The target is a Rhizopus protein containing an alkyl hydroperoxide reductase subunit C/thiol specific antioxidant domain. The site considered here is formed by loops and helical segments bearing a mixture of nonpolar, polar and charged side chains.

Target sequence: MTEAESNIGVFFQGKTFYMNLFDDVFAAGRTEYAVIFFCDYDFTKQSREDILQIHQHYSKLLECGAVAVAVTHDQLNIHQAYATPNLVKDSLEFSPSFVLVSDPDHLLSTVFGSTSSQDERVQRSVHIVNSQCKLVLSHVIPNYKTTLPMELVYNVIGQA

Starting design, an 87-residue minibinder: MIKLRYKLDPKTRRVDLVIEYDGVEFKFPFKVEEGFTIEEIKEILAAVINAFFEENGIDLKLIPEELEFNEKLSGVIDDVEEFLKQN

Predicted complex (target, then binder):
């Protein structure tokens, strides 16, 4: 997990940069959980709906001591085009309040078991890591579900 | 020298963009929903390419109309600087 999360490319509110995902998320000592959403490619309906849902929930996630990230297999410049509001057709219409992580080599998705063995597609899923870097939720979202299982997330982080 | 290659696979709706810069290949795959037109895909390609130029300090800018697709839904620009001088 440590090597896969090291020096990863991220996009946040108009800026691209690199971070050590869990080291940086937990560095201040105030964050109790990292909630990691693996999403379909940028510029798809499903990824837009998932990212919007996370965005709408983000203040409540923060109240529970959690930060969220969304991970896709897109290169970082694709995230920049997608999450710059209204830049091109089907760009997001808002700036996500959380980090978009670029995992083009499938390193993170492989570590979390969130990749298809047949193709390069992400397996839609949600995983929660606590501040001791222990995995406390790992849930693959069935293909027929179009919404994120936020109630499952809150069952884990809301009563911690 | 900067070389571009791009291809759309209409069955999978996958778009593959490769930028070759100083002998290094940078790959930018993405996917589009059914119903995207070629013109709309060109808009995304140009945005990604121009972001690459900005990130690397390359003082060039492409417009979507400069990215032509052939009958196999692919395109190549062998030397972007030379190509842009012709406009």
């Amino acid at each position: 997990m440590t090597e896969a999360e090291s020096n990863i490319g991220v996009f946040f509110q108009g800026k691209t940069f690199y971070m050590n995902l869990f080291d940086d998320v937990f560095a201040a000592g105030r964050t109790e959980y990292a909630v990691i959403f693996f999403c379909d490619y940028d510029f798809t309906k499903q990824s837009r709906e998932d990212i919007l849902q996370i965005h709408q929930h983000y203040s409540k996630l923060l109240e529970c001591g959690a930060v969220a990230v969304a991970v896709t297999h897109d290169q970082l410049n694709i995230h920049q085009a997608y999450a710059t509001p209204n830049l091109v057709k089907d760009s997001l219409e808002f700036s996500p309040s959380f980090v978009l992580v670029s995992d083009p080599d499938h390193l993170l998705s492989t570590v979390f078991g969130s990749t298809s063995s047949q193709d390069e597609r992400v397996q839609r899923s949600v995983h929660i890591v606590n501040s001791q870097c222990k995995l406390v939720l790992s849930h693959v979202i069935p293909n027929y579900k179009t919404t994120l299982p936020m109630e499952l997330v809150y069952n884990v982080i809301g009563q911690a | 020298m900067i070389k571009l290659r791009y291809k759309l696979d209409p069955k999978t709706r996958r778009v593959d963009l490769v930028i070759e810069y100083d002998g290094v290949e940078f790959k930018f795959p993405f996917k589009v929903e059914e119903g995207f037109t070629i013109e709309e895909i060109k808009e995304i390609l140009a945005a990604v390419i121009n972001a690459f130029f900005e990130e690397n300090g390359i003082d060039l800018k492409l417009i979507p109309e400069e990215l032509e697709f052939n009958e196999k839904l692919s395109g190549v620009i062998d030397d972007v600087e030379e190509f842009l001088k012709q406009n």

All structures and effects on binding are computed, so they are plausible estimates rather than measurements. Each trial edits the binder and is compared with the incumbent, the best design up to that point. The starting design is the first incumbent and has no reliably predicted position on the target.

Trial 1 changes arginine 14 to tyrosine and isoleucine 44 to valine, and the prediction is essentially no difference in binding. Position 14 lies in the binder's second strand and position 44 in its first helix. Neither design can be placed on the target with confidence, so contacts offer no explanation. The starting design stays.

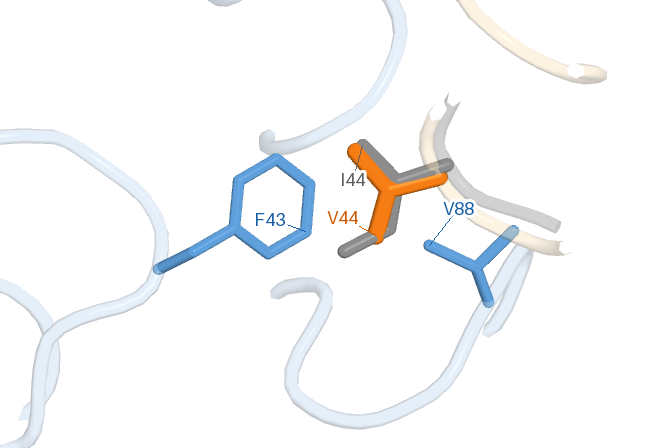
Isoleucine 44 to valine, with the old side chain in gray, the new one in orange, and target Phe43 and Val88 in blue. These views use one predicted model apiece and draw its polar contacts as dashes; the text goes by what most predictions agree on, which may be fewer bonds.

In trial 2, changing phenylalanine 26 to tyrosine would, on this prediction, make binding weaker. The edit adds a hydroxyl to a ring in the binder's third strand. With the binding mode uncertain both before and after, the loss cannot be traced to a contact, and the edit is dropped.

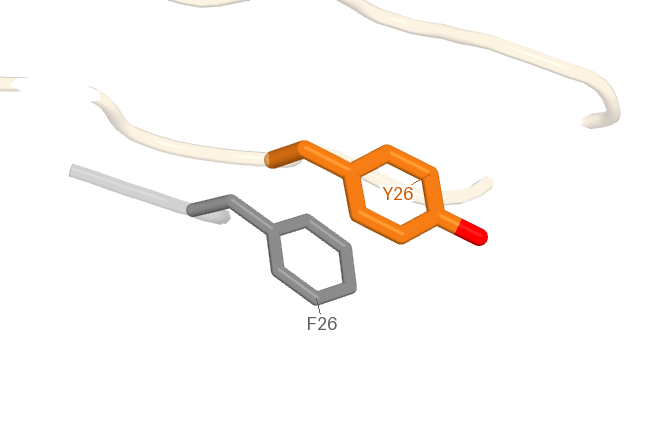
Phenylalanine 26 to tyrosine, with no target residue near enough to be drawn.

With lysine 31 changed to threonine in trial 3, predicted binding comes out about equal to the incumbent's. A long, positive side chain in the third strand gives way to a short, neutral one, but the binder still has no settled position. Lys31 is retained.

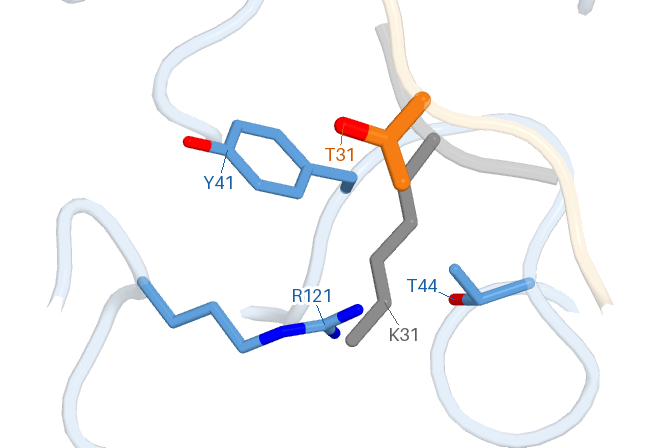
Lysine 31 to threonine, with target Tyr41, Thr44 and Arg121.

Trial 4 concerns arginine 14 to phenylalanine together with glutamate 55 to serine: predicted binding improves greatly. The binder now adopts a defined pose, in which its Phe14 rests against target Tyr41 and its Ser55, in the first helix, hydrogen-bonds to target Asn77. A phenyl ring suits an aromatic neighbor, and a small hydroxyl suits an amide, but the gain cannot be assigned to either edit alone. Both are carried forward in the new incumbent.

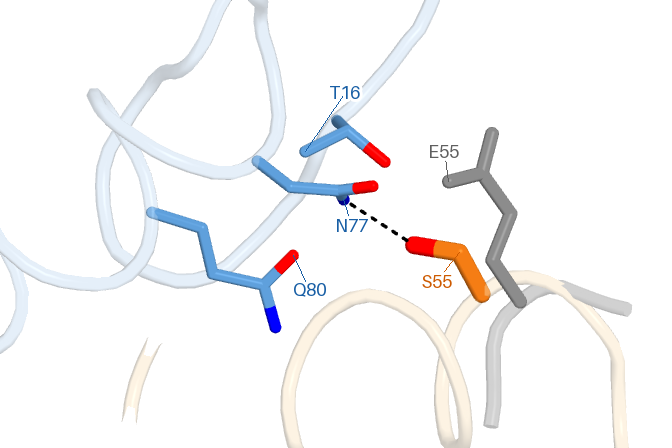
Glutamate 55 to serine, with target Thr16, Asn77 and Gln80.

Trial 5 changes glutamate 43 to glutamine, and the computed verdict is much worse binding. Either side chain at this helix position lies against target Val88. Elsewhere, binder Glu40 loses its salt bridge to target Lys89 and its proximity to target Asp90, and binder Ala47 leaves target Leu87. New contacts from binder Phe36 to target Lys89 and from binder Ile44 to target Val88 apparently do not compensate. Removing a negative charge may loosen the helix's hold near the lysine, and Glu43 is kept.

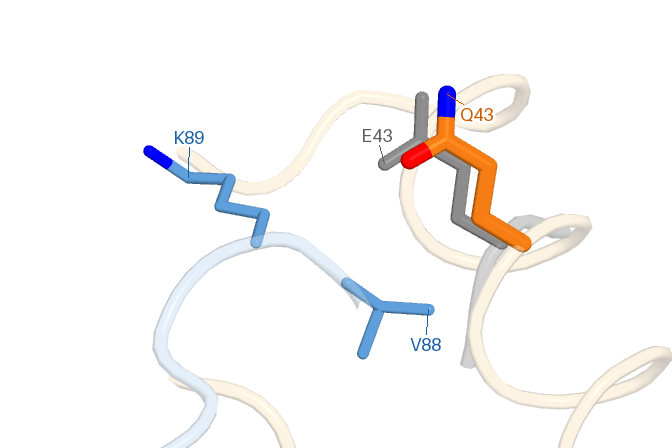
Glutamate 43 to glutamine, with target Val88 and Lys89.

In trial 6, changing glutamate 40 to aspartate is predicted to make binding much stronger. Both acids, in the first helix, form a salt bridge with target Lys89 while sitting near the like charge of target Asp90. The differences appear in the strands: binder Asp16 gains a salt bridge to target Arg121, binder Phe26 takes over from Phe28 against target Gln75 and Asn77, and binder Phe30 leaves target Ile78. The shorter acid may preserve its charge pair while letting the binder seat more favorably. This variant becomes the incumbent.

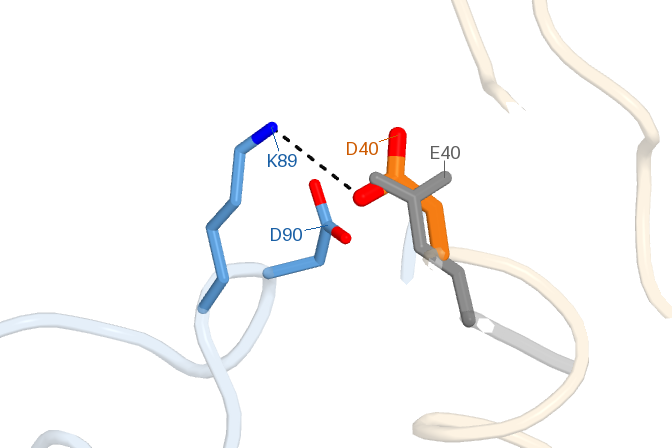
Glutamate 40 to aspartate, with target Lys89 and Asp90.

With phenylalanine 14 changed to tyrosine in trial 7, modelled binding comes out far weaker than for the incumbent. Both rings contact target Tyr41 and Arg121, so the contacts do not account for the loss. One possibility is that the added hydroxyl gives up water without finding a hydrogen-bond partner. Phe14 stays.

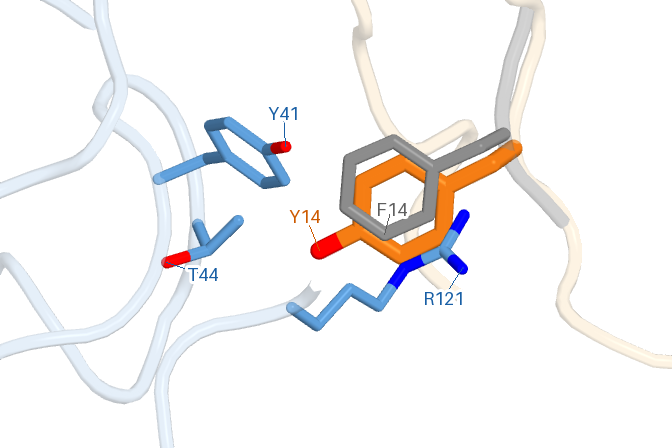
Phenylalanine 14 to tyrosine, with target Tyr41, Thr44 and Arg121.

Trial 8 concerns phenylalanine 14 to glutamine: predicted binding worsens sharply. Whereas the ring lies against target Tyr41 and Arg121, glutamine makes no lasting contact, and the binder shifts. Binder Asp16 loses its salt bridge to target Arg121, which now has the positive binder Lys31 nearby, and binder Phe28 replaces Phe26 at target Gln75 and Asn77. A flat, nonpolar ring thus seems to anchor the strand in a way that a flexible amide cannot. The edit is discarded.

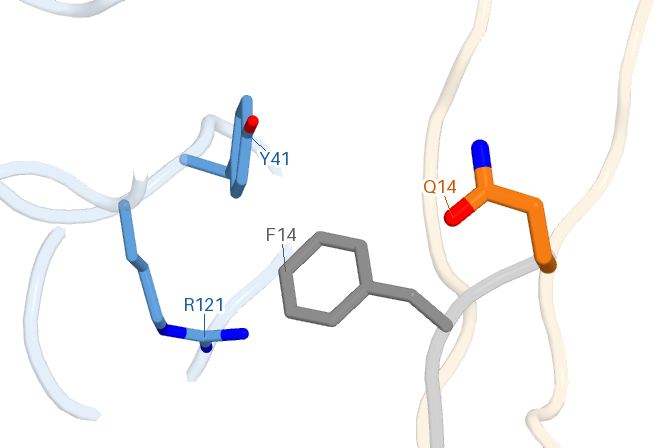
Phenylalanine 14 to glutamine, with target Tyr41 and Arg121.

Trial 9 changes phenylalanine 14 to histidine and glutamate 43 to tryptophan, and the prediction is far worse binding. The smaller, more polar histidine only grazes target Tyr41, while tryptophan keeps the contact with target Val88 but removes a negative charge. The binder shifts, with the same gains and losses elsewhere as in trial 8. That resemblance suggests a role for position 14, although trial 5 shows that position 43 is also sensitive. Neither edit is kept.

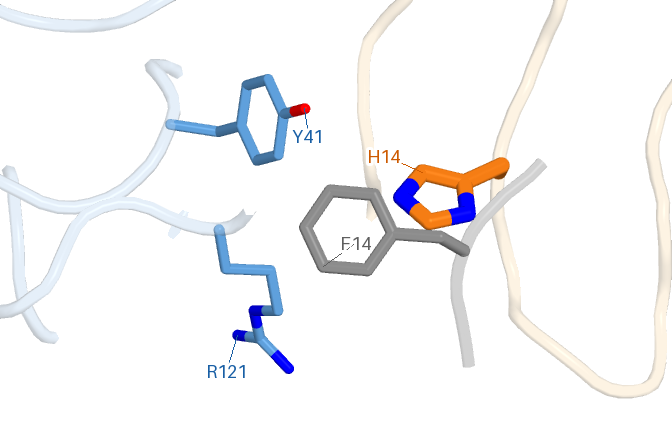
Phenylalanine 14 to histidine, with target Tyr41 and Arg121.

In trial 10, changing lysine 27 to histidine and isoleucine 44 to tyrosine would, as modelled, make binding much weaker. In the incumbent, Lys27 in the third strand makes a backbone hydrogen bond to target Gln75, and Ile44 fits against target Phe43 and Asp90. The variant can no longer be placed reliably. A bulky tyrosine may crowd the target's loops, but the histidine could also contribute, and the incumbent stands.

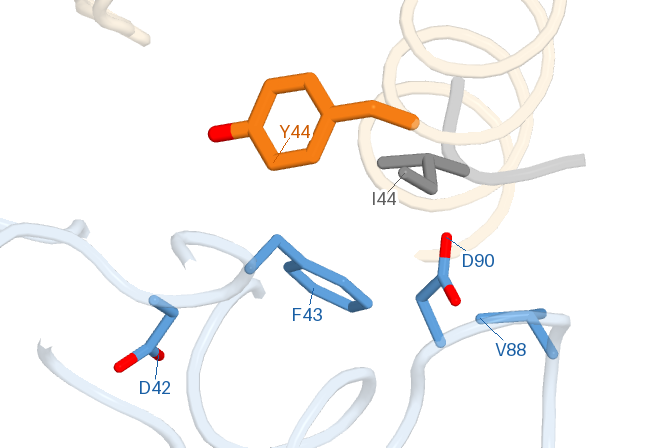
Isoleucine 44 to tyrosine, with target Asp42, Phe43, Val88 and Asp90.

With alanine 47 changed to tyrosine in trial 11, computed binding comes out far below the incumbent's. This helix alanine only brushes target Ala81, Leu87 and Val88, whereas tyrosine presses against them. At the same time, binder Val48 loses its contact with target Ile78. The large ring may prop the helix away from its neighboring nonpolar partner, so that fuller contact at one position costs fit at the next. Ala47 is retained.

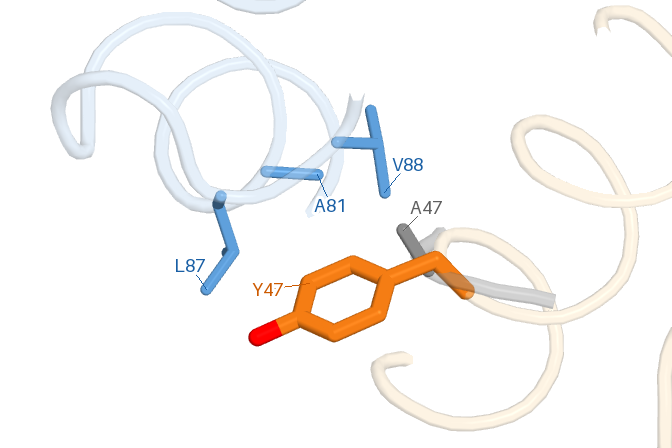
Alanine 47 to tyrosine, with target Ala81, Leu87 and Val88.

Trial 12 concerns isoleucine 44 to valine on its own: predicted binding worsens. Valine, one carbon smaller, still reaches target Phe43 and Asp90. However, binder Phe26 loses target Gln75 and Ile78, and binder Ser55 loses its hydrogen bond to target Asn77, while binder Thr12 and Glu54 pick up target Arg121 and Gln80, respectively. Isoleucine's extra bulk may help set the angle of the helix, and it is kept. The same edit is part of a neutral pair in trial 1, where there may be no defined interface to disturb.

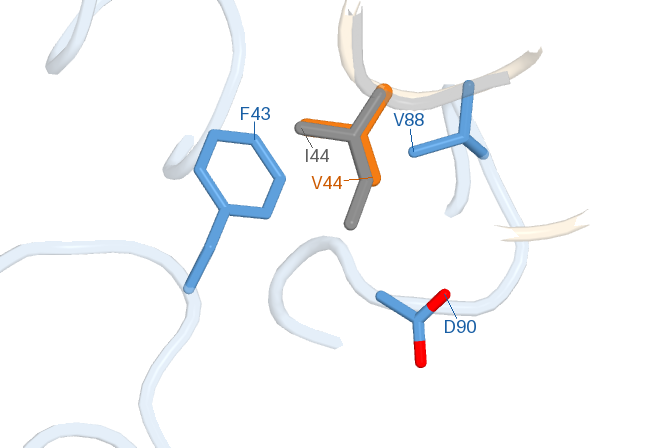
Isoleucine 44 to valine, with target Phe43, Val88 and Asp90.

Trial 13 changes lysine 31 to alanine and alanine 51 to glycine, and the computed verdict is much poorer binding. Binder position 31 exchanges target Thr44 for Tyr41, while position 51, in the first helix, loses its contact with target Asn77. Binder Phe14 and Asp16 both part from target Arg121, and binder Phe26 from target Gln75, although other binder phenylalanines gain contacts. Both edits remove packing surface, and glycine also tends to destabilize helices, so either could be responsible. Both are dropped.

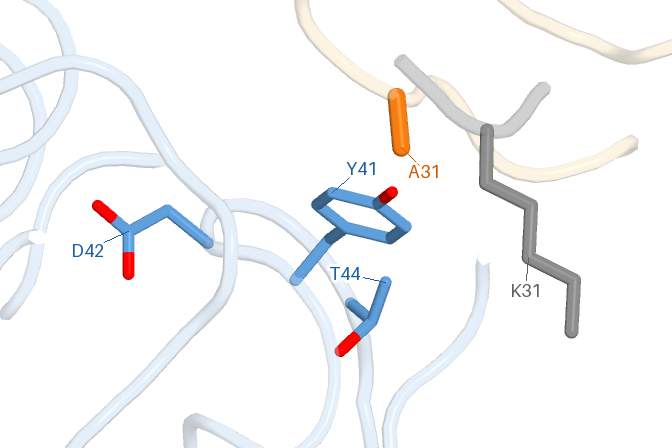
Lysine 31 to alanine, with target Tyr41, Asp42 and Thr44.

In trial 14, changing serine 55 to leucine is predicted to leave binding about the same. The hydrogen bond to target Asn77 gives way to packing against target Thr16, Leu76 and Asn77. Nearby, binder Val48 and Phe52 gain contacts with target Asn77, and binder Ala51 with target Gln80, but binder Phe26 and Val48 lose target Ile78, and the former also loses target Gln75. These gains and losses appear to cancel, which suggests that the serine's hydrogen bond is replaceable. The incumbent keeps Ser55.

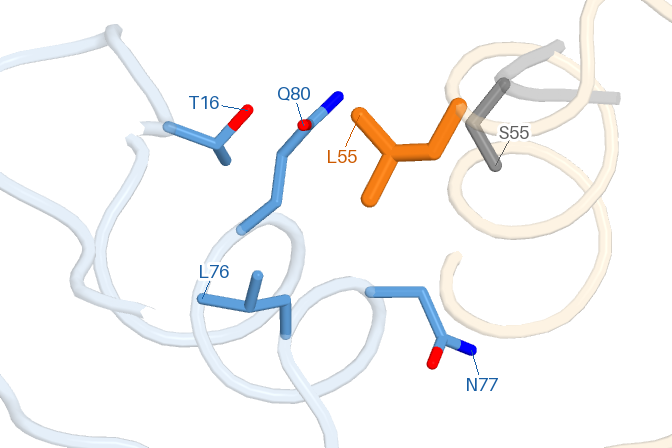
Serine 55 to leucine, with target Thr16, Leu76, Asn77 and Gln80.

With aspartate 40 changed to lysine in trial 15, predicted binding comes out much weaker than for the incumbent. Lysine lies against target Asp90 and forms a salt bridge with it, removing a like-charge pairing but giving up the bridge to target Lys89. The two salt bridges appear not to be interchangeable, perhaps because a positive side chain is unwelcome so near the target's lysine. Asp40 stays.

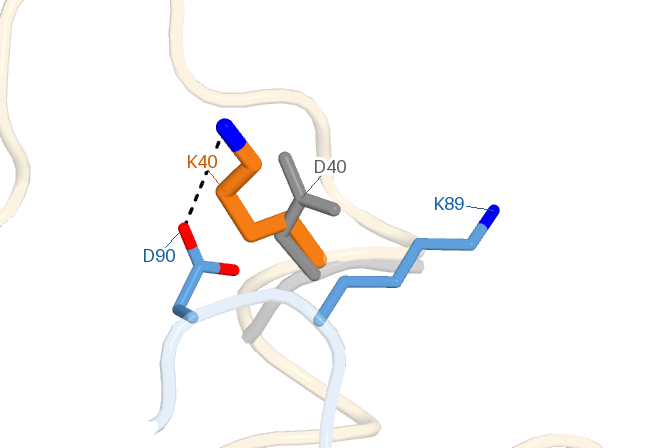
Aspartate 40 to lysine, with target Lys89 and Asp90.

Trial 16 concerns aspartate 40 to tryptophan: modelled binding worsens greatly. Tryptophan lies across target Lys89 and Asp90 and hydrogen-bonds to the lysine's backbone, but it cannot form the salt bridge. The binder moves, its Phe14 and Asp16 losing target Arg121 and its Phe26 losing target Gln75, while its Phe28 and Phe30 regain the contacts given up in trial 6. Lost charge and added bulk may both contribute, and the edit is discarded.

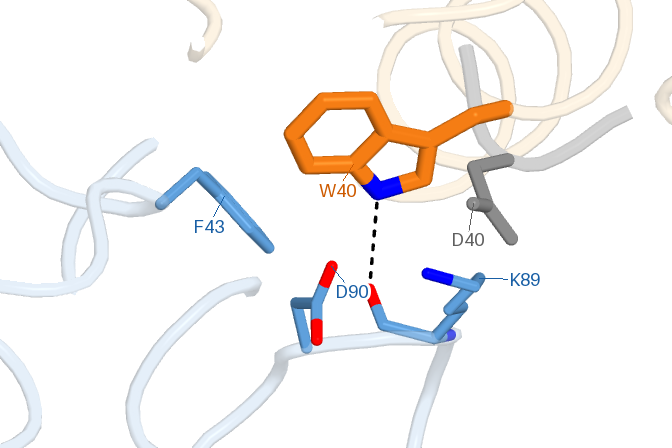
Aspartate 40 to tryptophan, with target Phe43, Lys89 and Asp90.

Trial 17 changes phenylalanine 26 to aspartate and lysine 27 to asparagine, and the prediction is worse binding. The ring's contacts with target Gln75, Asn77 and Ile78 disappear, while position 27 keeps its backbone hydrogen bond to target Gln75. Binder Phe28 and Phe30 take over the vacated surface, but binder Phe14 and Asp16 lose target Arg121, and binder Pro29 loses target Tyr41. Removal of the ring is a plausible cause, though the edits are not tested separately. Neither is kept.

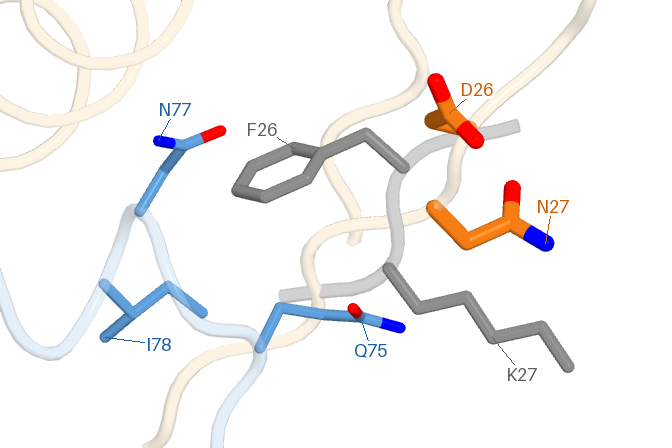
Phenylalanine 26 to aspartate and lysine 27 to asparagine, with target Gln75, Asn77 and Ile78.

The best design in the series is that of trial 6, which carries arginine 14 to phenylalanine, glutamate 40 to aspartate and glutamate 55 to serine. It is predicted to bind far better than the starting design, and its interface is modelled with confidence.

Final sequence: MIKLRYKLDPKTRFVDLVIEYDGVEFKFPFKVEEGFTIEDIKEILAAVINAFFESNGIDLKLIPEELEFNEKLSGVIDDVEEFLKQN

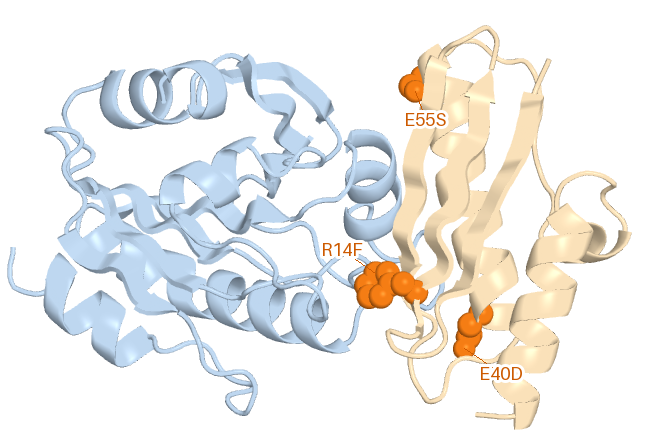
The final complex, with the target in pale blue, the binder in pale orange, and side chains that differ from the start as orange spheres.

Against this target, the predictions favor a binder that engages through both its strands and its first helix. In the strands, they favor phenylalanine at position 14 against target Tyr41 and Arg121, where even tyrosine fares much worse. The salt bridge from binder Asp16 to target Arg121 accompanies the best pose and is absent from several poorer ones, although that position is never edited. A nonpolar ring at binder position 26 appears to suit target Gln75, Asn77 and Ile78, beside a backbone hydrogen bond from binder position 27.

In the binder's helix, the predictions favor a short acid at position 40 facing target Lys89, glutamate at 43 against target Val88, isoleucine at 44 against target Phe43, and a small side chain at 47. Binder Val48 and Ala51 supply further packing, and position 55 accepts either serine or leucine near target Asn77. The predictions argue against more polar replacements for Phe14, neutralizing or reversing the acids at 40 and 43, shortening Ile44, and placing large rings at 40 or 47. Added local contact is no guarantee of stronger predicted binding, particularly when it costs contacts elsewhere in the interface.